The surface this binder covers is mostly helical, with a short loop and a mix of small, hydrophobic and charged side chains. It belongs to a Xanthomonas protein of the LprI lysozyme inhibitor family, and the sequence shown may be a single domain.

Target: MKPSKVKTDCSRVAAAKDREACFLALPAKECEALGSACLALQQARTIENEMAAAEKNIISKARASYASYTADDPAYLDDLEKDFAASANAWRTYRDTYCQAEPLVQGMSRNEQDALSTACKMSITRSRIEQLEQLAKSIP

The binder is a 64-residue minibinder that meets this surface with two helices.

Starting binder: NLEEFKTQLKIFLDIAEELFKNFDKEVEDSGDSEAGEEKKKIRKKSIFAVLDRKFHQIVSHYFN

Backbone model:
């Protein structure tokens, strides 16, 4: 058995984007040991990826189920995808602005805003994923 | 799932600790005026309301 030494120090990475990528690549146990900020970052990315997958599943399922519609309406599937993507993008804008405001509406301090906003985004995105899963179930 | 729920609880507890640490510092830095005491009361009530709401959000997501 050889002694183990943690050699990754993501906090020393200069560029913010590279530093985030470093934290996101950490094993879950190592991230947990660094604290909830690291856990929140990794969890938020996981939840965002789950939402993106739910969105792709809706489009894939709809294109398969409604393929025959294009005989009478050649643009049907492309318009469906365009309208859904626009809606999904608008929802992300709503989420980000709502969760920025929510901590202040609740009387929290500005230095508390980022952590509370991140928690808000994860909570509201989970509810959205459930909504998207129900929409997918409605596609024959 | 249970693993995601546990992670969300850890994040929640660390947020709660941060809010109460900030509150304790505010108490140390505040004066003894009636306005200062009223501000501390409102701030503490707001912190408890925020934490109560977030805890129920996490539990509701897992159990519903």
């Amino acid at each position: 058995m050889k002694p183990s030494k943690v050699k990754t120090d993501c906090s020393r990475v200069a560029a913010a984007k590279d530093r985030e990528a470093c934290f996101l690549a950490l094993p879950a146990k190592e991230c947990e040991a660094l604290g909830s900020a690291c856990l929140a970052l990794q969890q938020a990315r996981t939840i965002e990826n789950e939402m993106a997958a739910a969105e792709k599943n809706i489009i894939s399922k709809a294109r398969a189920s409604y393929a025959s519609y294009t005989a009478d309406d050649p643009a049907y599937l492309d318009d469906l995808e365009k309208d859904f993507a626009a809606s999904a993008n608008a929802w992300r804008t709503y989420r980000d602005t709502y969760c920025q405001a929510e901590p202040l509406v609740q009387g929290m301090s500005r230095n508390e805003q980022d952590a509370l906003s991140t928690a808000c985004k994860m909570s509201i995105t989970r509810s959205r994923i459930e909504q998207l899963e129900q929409l997918a179930k409605s596609i024959p | 799932n249970l693993e995601e729920f546990k992670t969300q609880l850890k994040i929640f507890l660390d947020i709660a600790e941060e809010l109460f640490k900030n509150f304790d510092k505010e108490v140390e830095d505040s004066g003894d005026s009636e306005a200062g005491e009223e501000k501390k009361k409102i701030r503490k009530k707001s912190i408890f309301a925020v934490l109560d709401r977030k805890f129920h959000q996490i539990v509701s997501h897992y159990f519903n």

All structures and outcomes here are computed predictions, untested by experiment. Substitutions are always in the binder, and each design is made from and compared with the template, the best design so far.

Problem. Binder Asn22 hydrogen-bonds to target Glu112, and binder Arg43 forms a salt bridge with it. What do N22R and R43N do together?

Solution. The predicted effect is negative, and no reliable binding arrangement emerges. An arginine at position 22 apparently cannot replace the original pair, though neither substitution can be blamed alone.

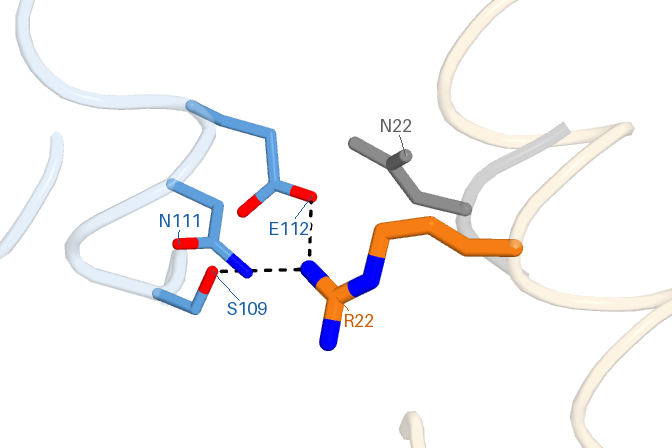
N22R near target Ser109, Asn111 and Glu112, with the old side chain gray, the new one orange and target residues blue. Here and below, any dashes link polar atoms that lie close in one sampled model; some don't hold up in repeat predictions, and the text doesn't count them.

Problem. Binder Glu4 forms a salt bridge with target Arg126 but lies near target Glu50, while binder Ser46 grazes target Gln106 and Met108. How does E4F with S46E fare?

Solution. The pair has a negative predicted effect, leaving the binder's placement uncertain. The lost salt bridge or the added charge could be responsible.

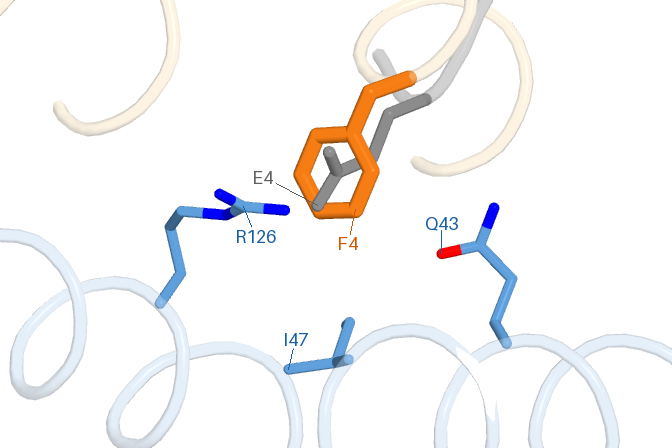
E4F with target Gln43, Ile47 and Arg126.

Problem. His56, in the binder's second helix, makes no lasting contact with the target. What follows from H56S?

Solution. The predicted effect is about neutral, and the template stays. Position 56 may matter little, although the new complex is too uncertain to interpret.

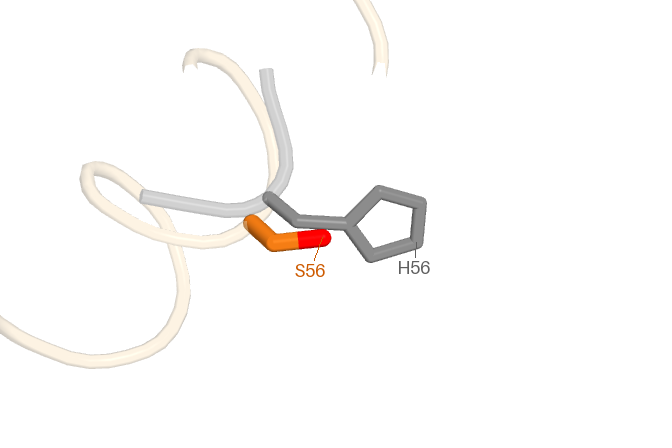
H56S, with no target residue close enough to draw.

Problem. Binder Arg53 forms a salt bridge with target Glu102, and binder Tyr62 has no consistent partner. What comes of R53Q with Y62H?

Solution. The predicted effect is positive, and this becomes the template. Gln53 hydrogen-bonds to target Gln106, and His62 brushes target Arg126. Binder Thr7 gains contact with target Leu39, and binder Gln57 a hydrogen bond to target Ser123. These gains may outweigh the lost bridge, but the credit cannot be divided.

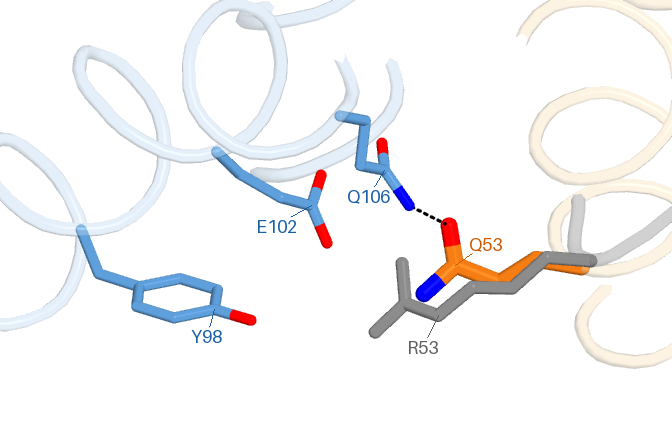
R53Q with target Tyr98, Glu102 and Gln106.

Problem. Lys54, in the binder's second helix, pairs with target Glu102. What does K54D do?

Solution. Its predicted effect is strongly negative, with no dependable placement. Aspartate probably turns attraction into repulsion, removing the salt bridge to Glu102 that remained after R53Q.

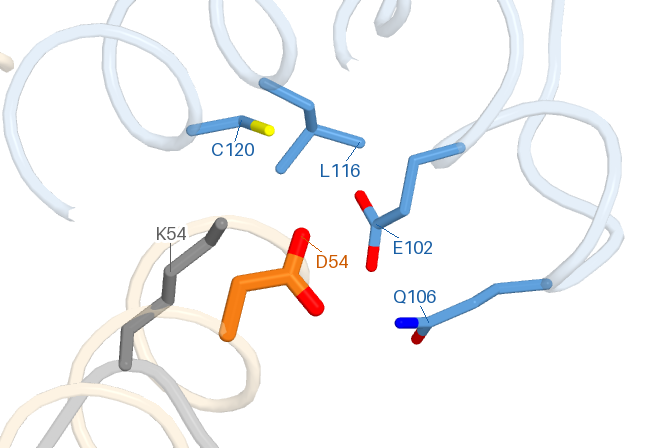
K54D with target Glu102, Gln106, Leu116 and Cys120.

Problem. Binder Arg43, on the same helix, pairs with target Glu112. How does R43E compare with the template?

Solution. The effect is predicted to be strongly negative, and the complex is poorly defined. Glu112 already lies near binder Glu26, so another acid likely adds repulsion while removing the balancing positive charge.

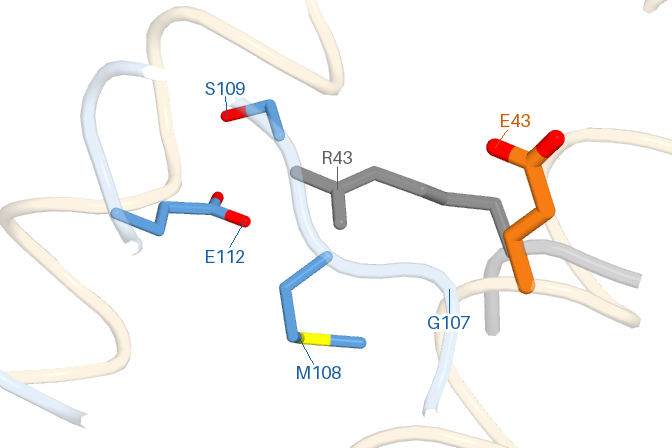
R43E laid onto the template's pose, near target Gly107, Met108, Ser109 and Glu112.

Problem. Binder Lys10 rests against target Leu39, and binder Ile47 lightly contacts target Met108. What happens with K10Y and I47K?

Solution. Together they have a strongly negative predicted effect, and the binder cannot be placed reliably. A charge beside hydrophobic Met108 may be costly, though the bulky tyrosine could also contribute.

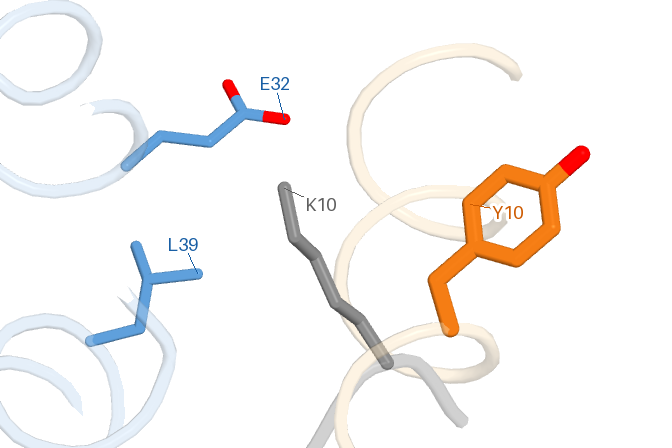
K10Y laid onto the template's pose, near target Glu32 and Leu39.

Problem. Binder Gln57 hydrogen-bonds to target Ser123. What is the effect of Q57K?

Solution. It is predicted to be negative. Lys57 only skims target Glu102 and Ser123. Binder Lys54 gains contact with target Leu116, but binder His61 loses its hydrogen bonds to Ser123 and its contact with target Ser127. Lysine seems to unsettle this polar patch without earning a salt bridge.

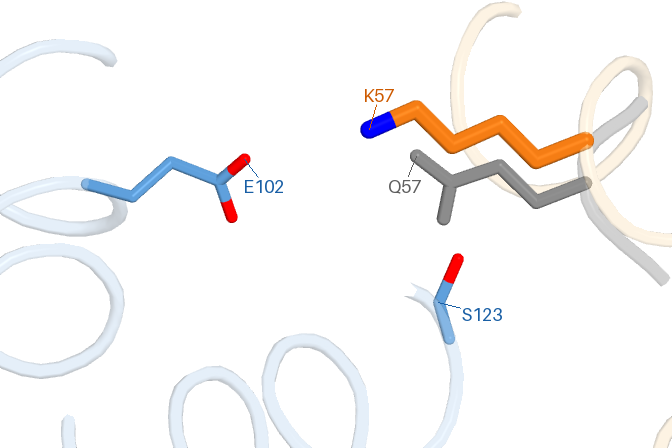
Q57K with target Glu102 and Ser123.

Problem. Val50, in the binder's second helix, sits against target Gln106 and Met108. How does V50Y fare?

Solution. The predicted effect is negative, with no trustworthy arrangement of the chains. Tyrosine may be too large for the space valine occupies.

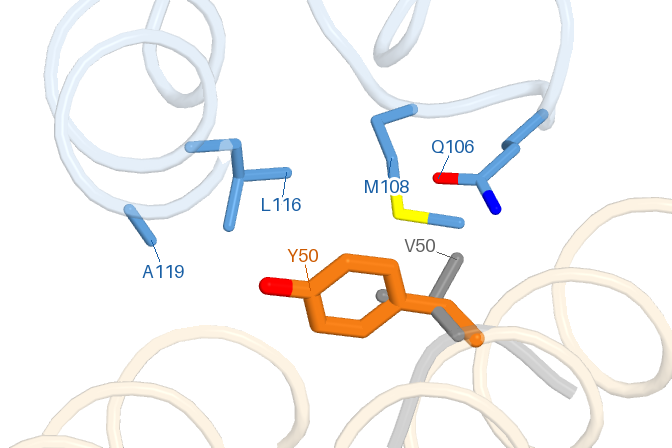
V50Y with target Gln106, Met108, Leu116 and Ala119.

Problem. In the binder's first helix, Gln8 lies against target Arg126, and Ile15 just reaches target Ala115, Leu116 and Ala119. What do Q8T and I15L do?

Solution. Their predicted effect is about neutral, so neither is kept. Thr8 hydrogen-bonds to target Gln43 and Arg126, and Leu15 settles against Leu116. Binder His61 trades hydrogen bonding with target Ser123 for target Glu130, while binder Leu19 leaves target Met108. Gains and losses plausibly cancel.

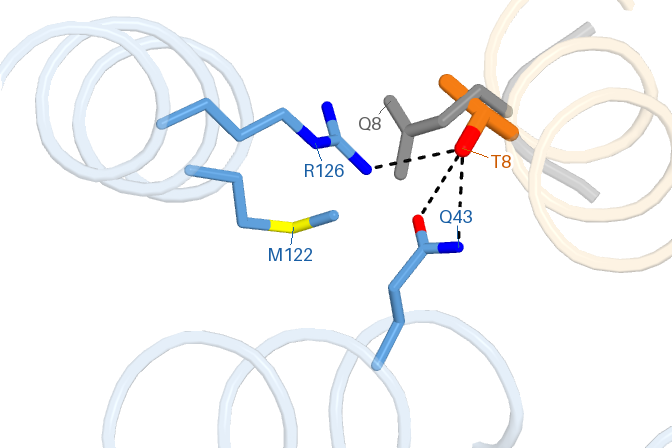
Q8T with target Gln43, Met122 and Arg126.

Problem. Binder Gln8 contacts target Arg126 with an uncharged side chain. What follows from Q8D?

Solution. A positive predicted effect makes this the template. Asp8 forms a salt bridge with Arg126 and a hydrogen bond to target Gln43. Among other shifts, binder Lys54 reaches target Ala119, and binder His61 moves its hydrogen bonding from target Ser123 to Arg126. Charge pairing likely supplies what glutamine and threonine lack.

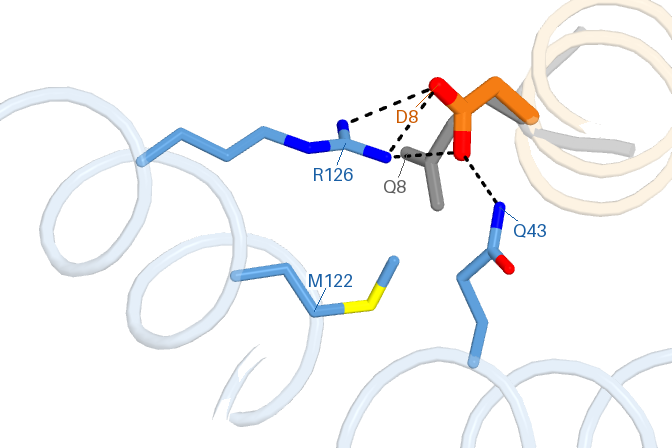
Q8D with target Gln43, Met122 and Arg126.

Problem. Binder Val50 still lies against target Gln106 and Met108. What does V50E do?

Solution. Here the predicted effect is strongly negative, and no convincing complex forms. Burying a carboxylate beside methionine is probably costly. Taken with V50Y, this suggests a site suited to a small hydrophobic residue.

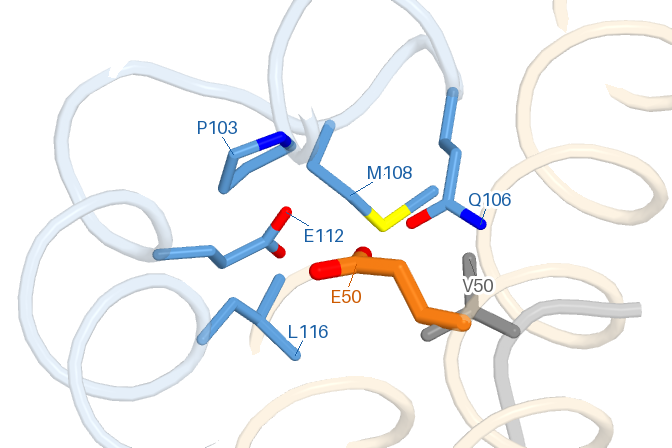
V50E laid onto the template's pose, near target Gln106, Met108, Glu112 and Leu116.

Problem. Ile11, in the binder's first helix, contacts target Leu39 and Ala40. How does I11F fare?

Solution. The predicted effect is positive, and Phe11 joins the template. Its ring lies against target Ser36, Ala37 and Ala40 and also reaches target Ala115, Thr118, Ala119 and Met122. Binder Ile15 now rests on Ala115. These mostly small target side chains appear to leave a hollow that the ring fills.

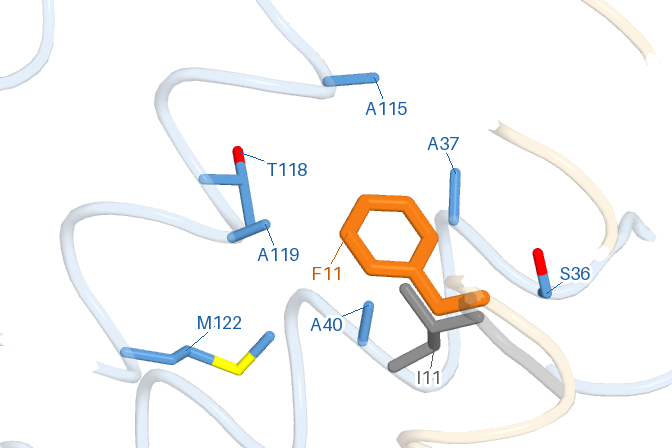
I11F with target Ser36, Ala40, Ala115, Thr118, Ala119 and Met122.

Problem. Binder Phe11 spans the target helices carrying Ala40 and Ala119. What is the effect of F11W?

Solution. The prediction is strongly negative. Trp11 keeps target Ser36, Ala37, Ala40 and Ala115 but loses Thr118, Ala119 and Met122, and binder Ile15 no longer rests on Ala115. The larger ring probably cannot sit as deeply.

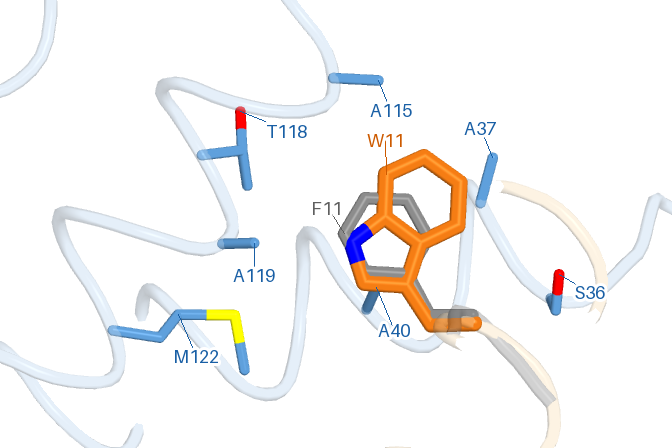
F11W with target Ser36, Ala40, Ala115, Thr118, Ala119 and Met122.

Problem. Binder Phe11 occupies the hollow, and binder Ile15 contacts target Ala115 beside it. What comes of F11I with I15L?

Solution. This pair has a negative predicted effect. Ile11 returns to target Leu39 and Ala40, and Leu15 meets target Leu116. Losing the ring is the likelier cause, since I11F alone helped and I15L was part of a neutral design.

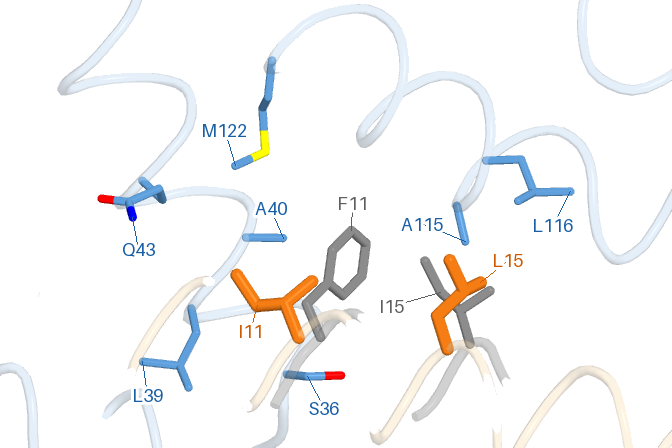
F11I and I15L with target Leu39, Ala40, Ala115, Leu116 and Met122.

Problem. Binder Arg43 still forms its salt bridge with target Glu112. What happens with R43G?

Solution. The predicted effect is strongly negative, and the binder finds no clear position on the target. Glycine has no side chain to pair with Glu112, and its flexibility may also weaken the binder's second helix.

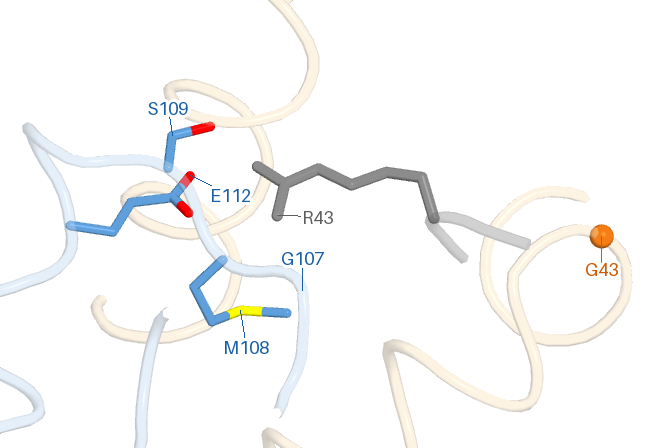
R43G laid onto the template's pose, near target Gly107, Met108, Ser109 and Glu112.

Problem. Binder Lys10 now grazes target Ser36, next to binder Phe11 in its hollow. What do K10I and F11M do?

Solution. The predicted effect is negative. Ile10 contacts Ser36, and binder Lys6 gains a salt bridge with target Glu32, but Met11 holds only target Ala40, Ala119 and Met122. A flexible chain may fill the hollow less well than a ring, though K10I could share the blame.

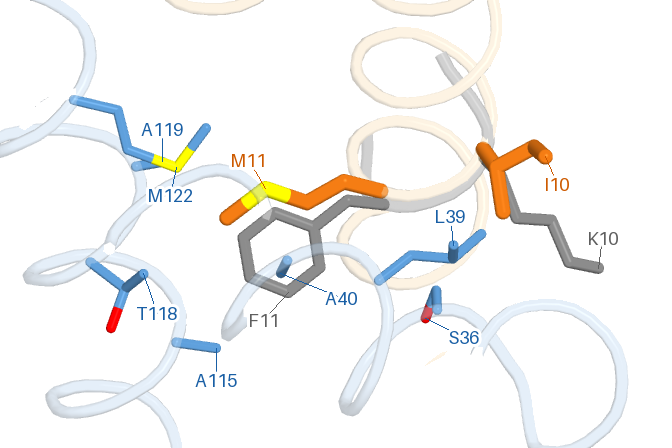
F11M and K10I with target Ser36, Leu39, Ala40, Ala119 and Met122.

Problem. Binder Arg43 pairs with target Glu112 beside the target's short loop. How does R43L fare?

Solution. It has a negative predicted effect. Leu43 only brushes target Gly107 and Met108, and binder Phe11 loses contact with target Met122. Every replacement tried at this position gives up the positive charge and fares worse, which points to the salt bridge. Leucine may cost less than glutamate or glycine because it adds no repulsion and suits a helix.

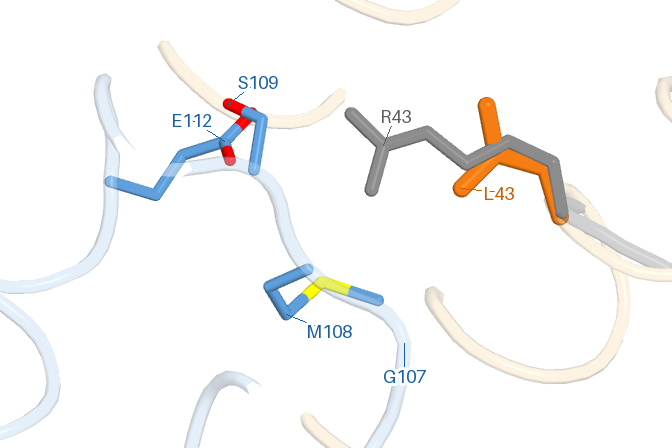
R43L with target Gly107, Met108, Ser109 and Glu112.

Problem. Glu18, in the binder's first helix, has no consistent target partner, while His61, in the second, lies against target Arg126 and hydrogen-bonds to it. What follows from E18F with H61Y?

Solution. The predicted effect is positive, and both substitutions enter the template. Phe18 rests against target Asn111 and Glu112, while Tyr61 stays against Arg126 without the hydrogen bond. Replacing an acid near Glu112 with a ring may add contact and ease repulsion, and tyrosine offers arginine a broad aromatic face. Neither substitution is tried alone, so their shares are unknown.

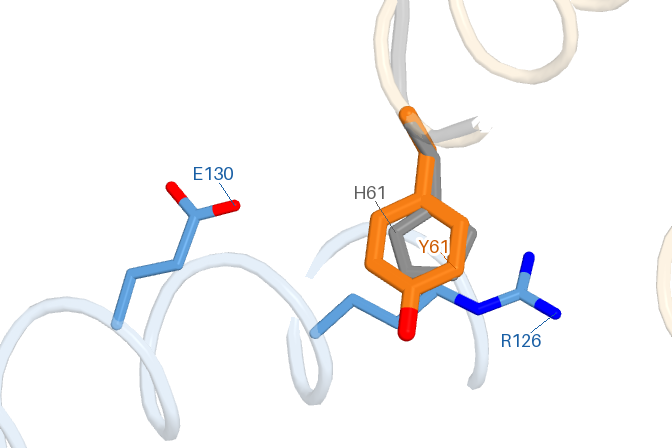
H61Y with target Arg126 and Glu130.

This last template is the best design overall. It carries Q8D, I11F, E18F, R53Q, H61Y and Y62H, whose combined predicted effect relative to the starting binder is strongly positive, and its interface is modelled with confidence.

Final binder: NLEEFKTDLKFFLDIAEFLFKNFDKEVEDSGDSEAGEEKKKIRKKSIFAVLDQKFHQIVSYHFN

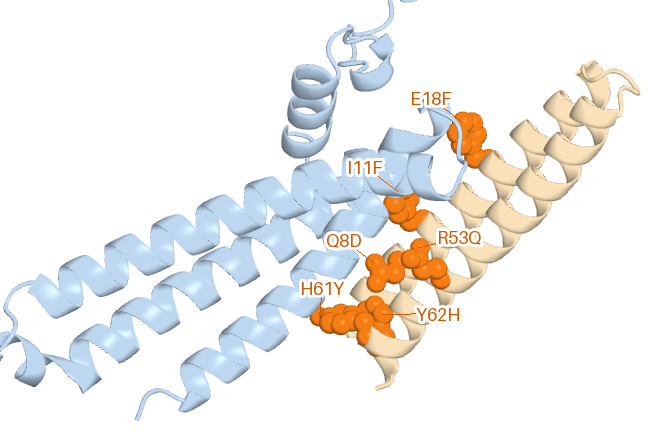
The whole final complex, with the target pale blue, the binder pale orange and the side chains that differ from the start shown as orange spheres.

On the binder's first helix, the predictions favor phenylalanine at position 11, in the hollow lined by target Ala40, Ala115, Ala119 and Met122. Designs with isoleucine or methionine there do worse, and tryptophan does far worse. They also favor acids facing target Arg126, most clearly binder Asp8, with binder Glu4 supplying a second salt bridge.

On the second helix, they favor positive charges opposite the target's acids, with binder Arg43 meeting target Glu112 and binder Lys54 meeting target Glu102. Between these, binder Val50 and Ile47 give target Met108 compact hydrophobic partners, and further along, neutral binder Gln57 suits target Ser123 better than lysine does. Binder Gln53 with His62, and Phe18 with Tyr61, are supported only as pairs.

The predictions argue against reversing the charge at binder position 43 or 54, giving up Arg43 for an uncharged residue, placing a charged or bulky side chain at position 50, and enlarging the ring at position 11.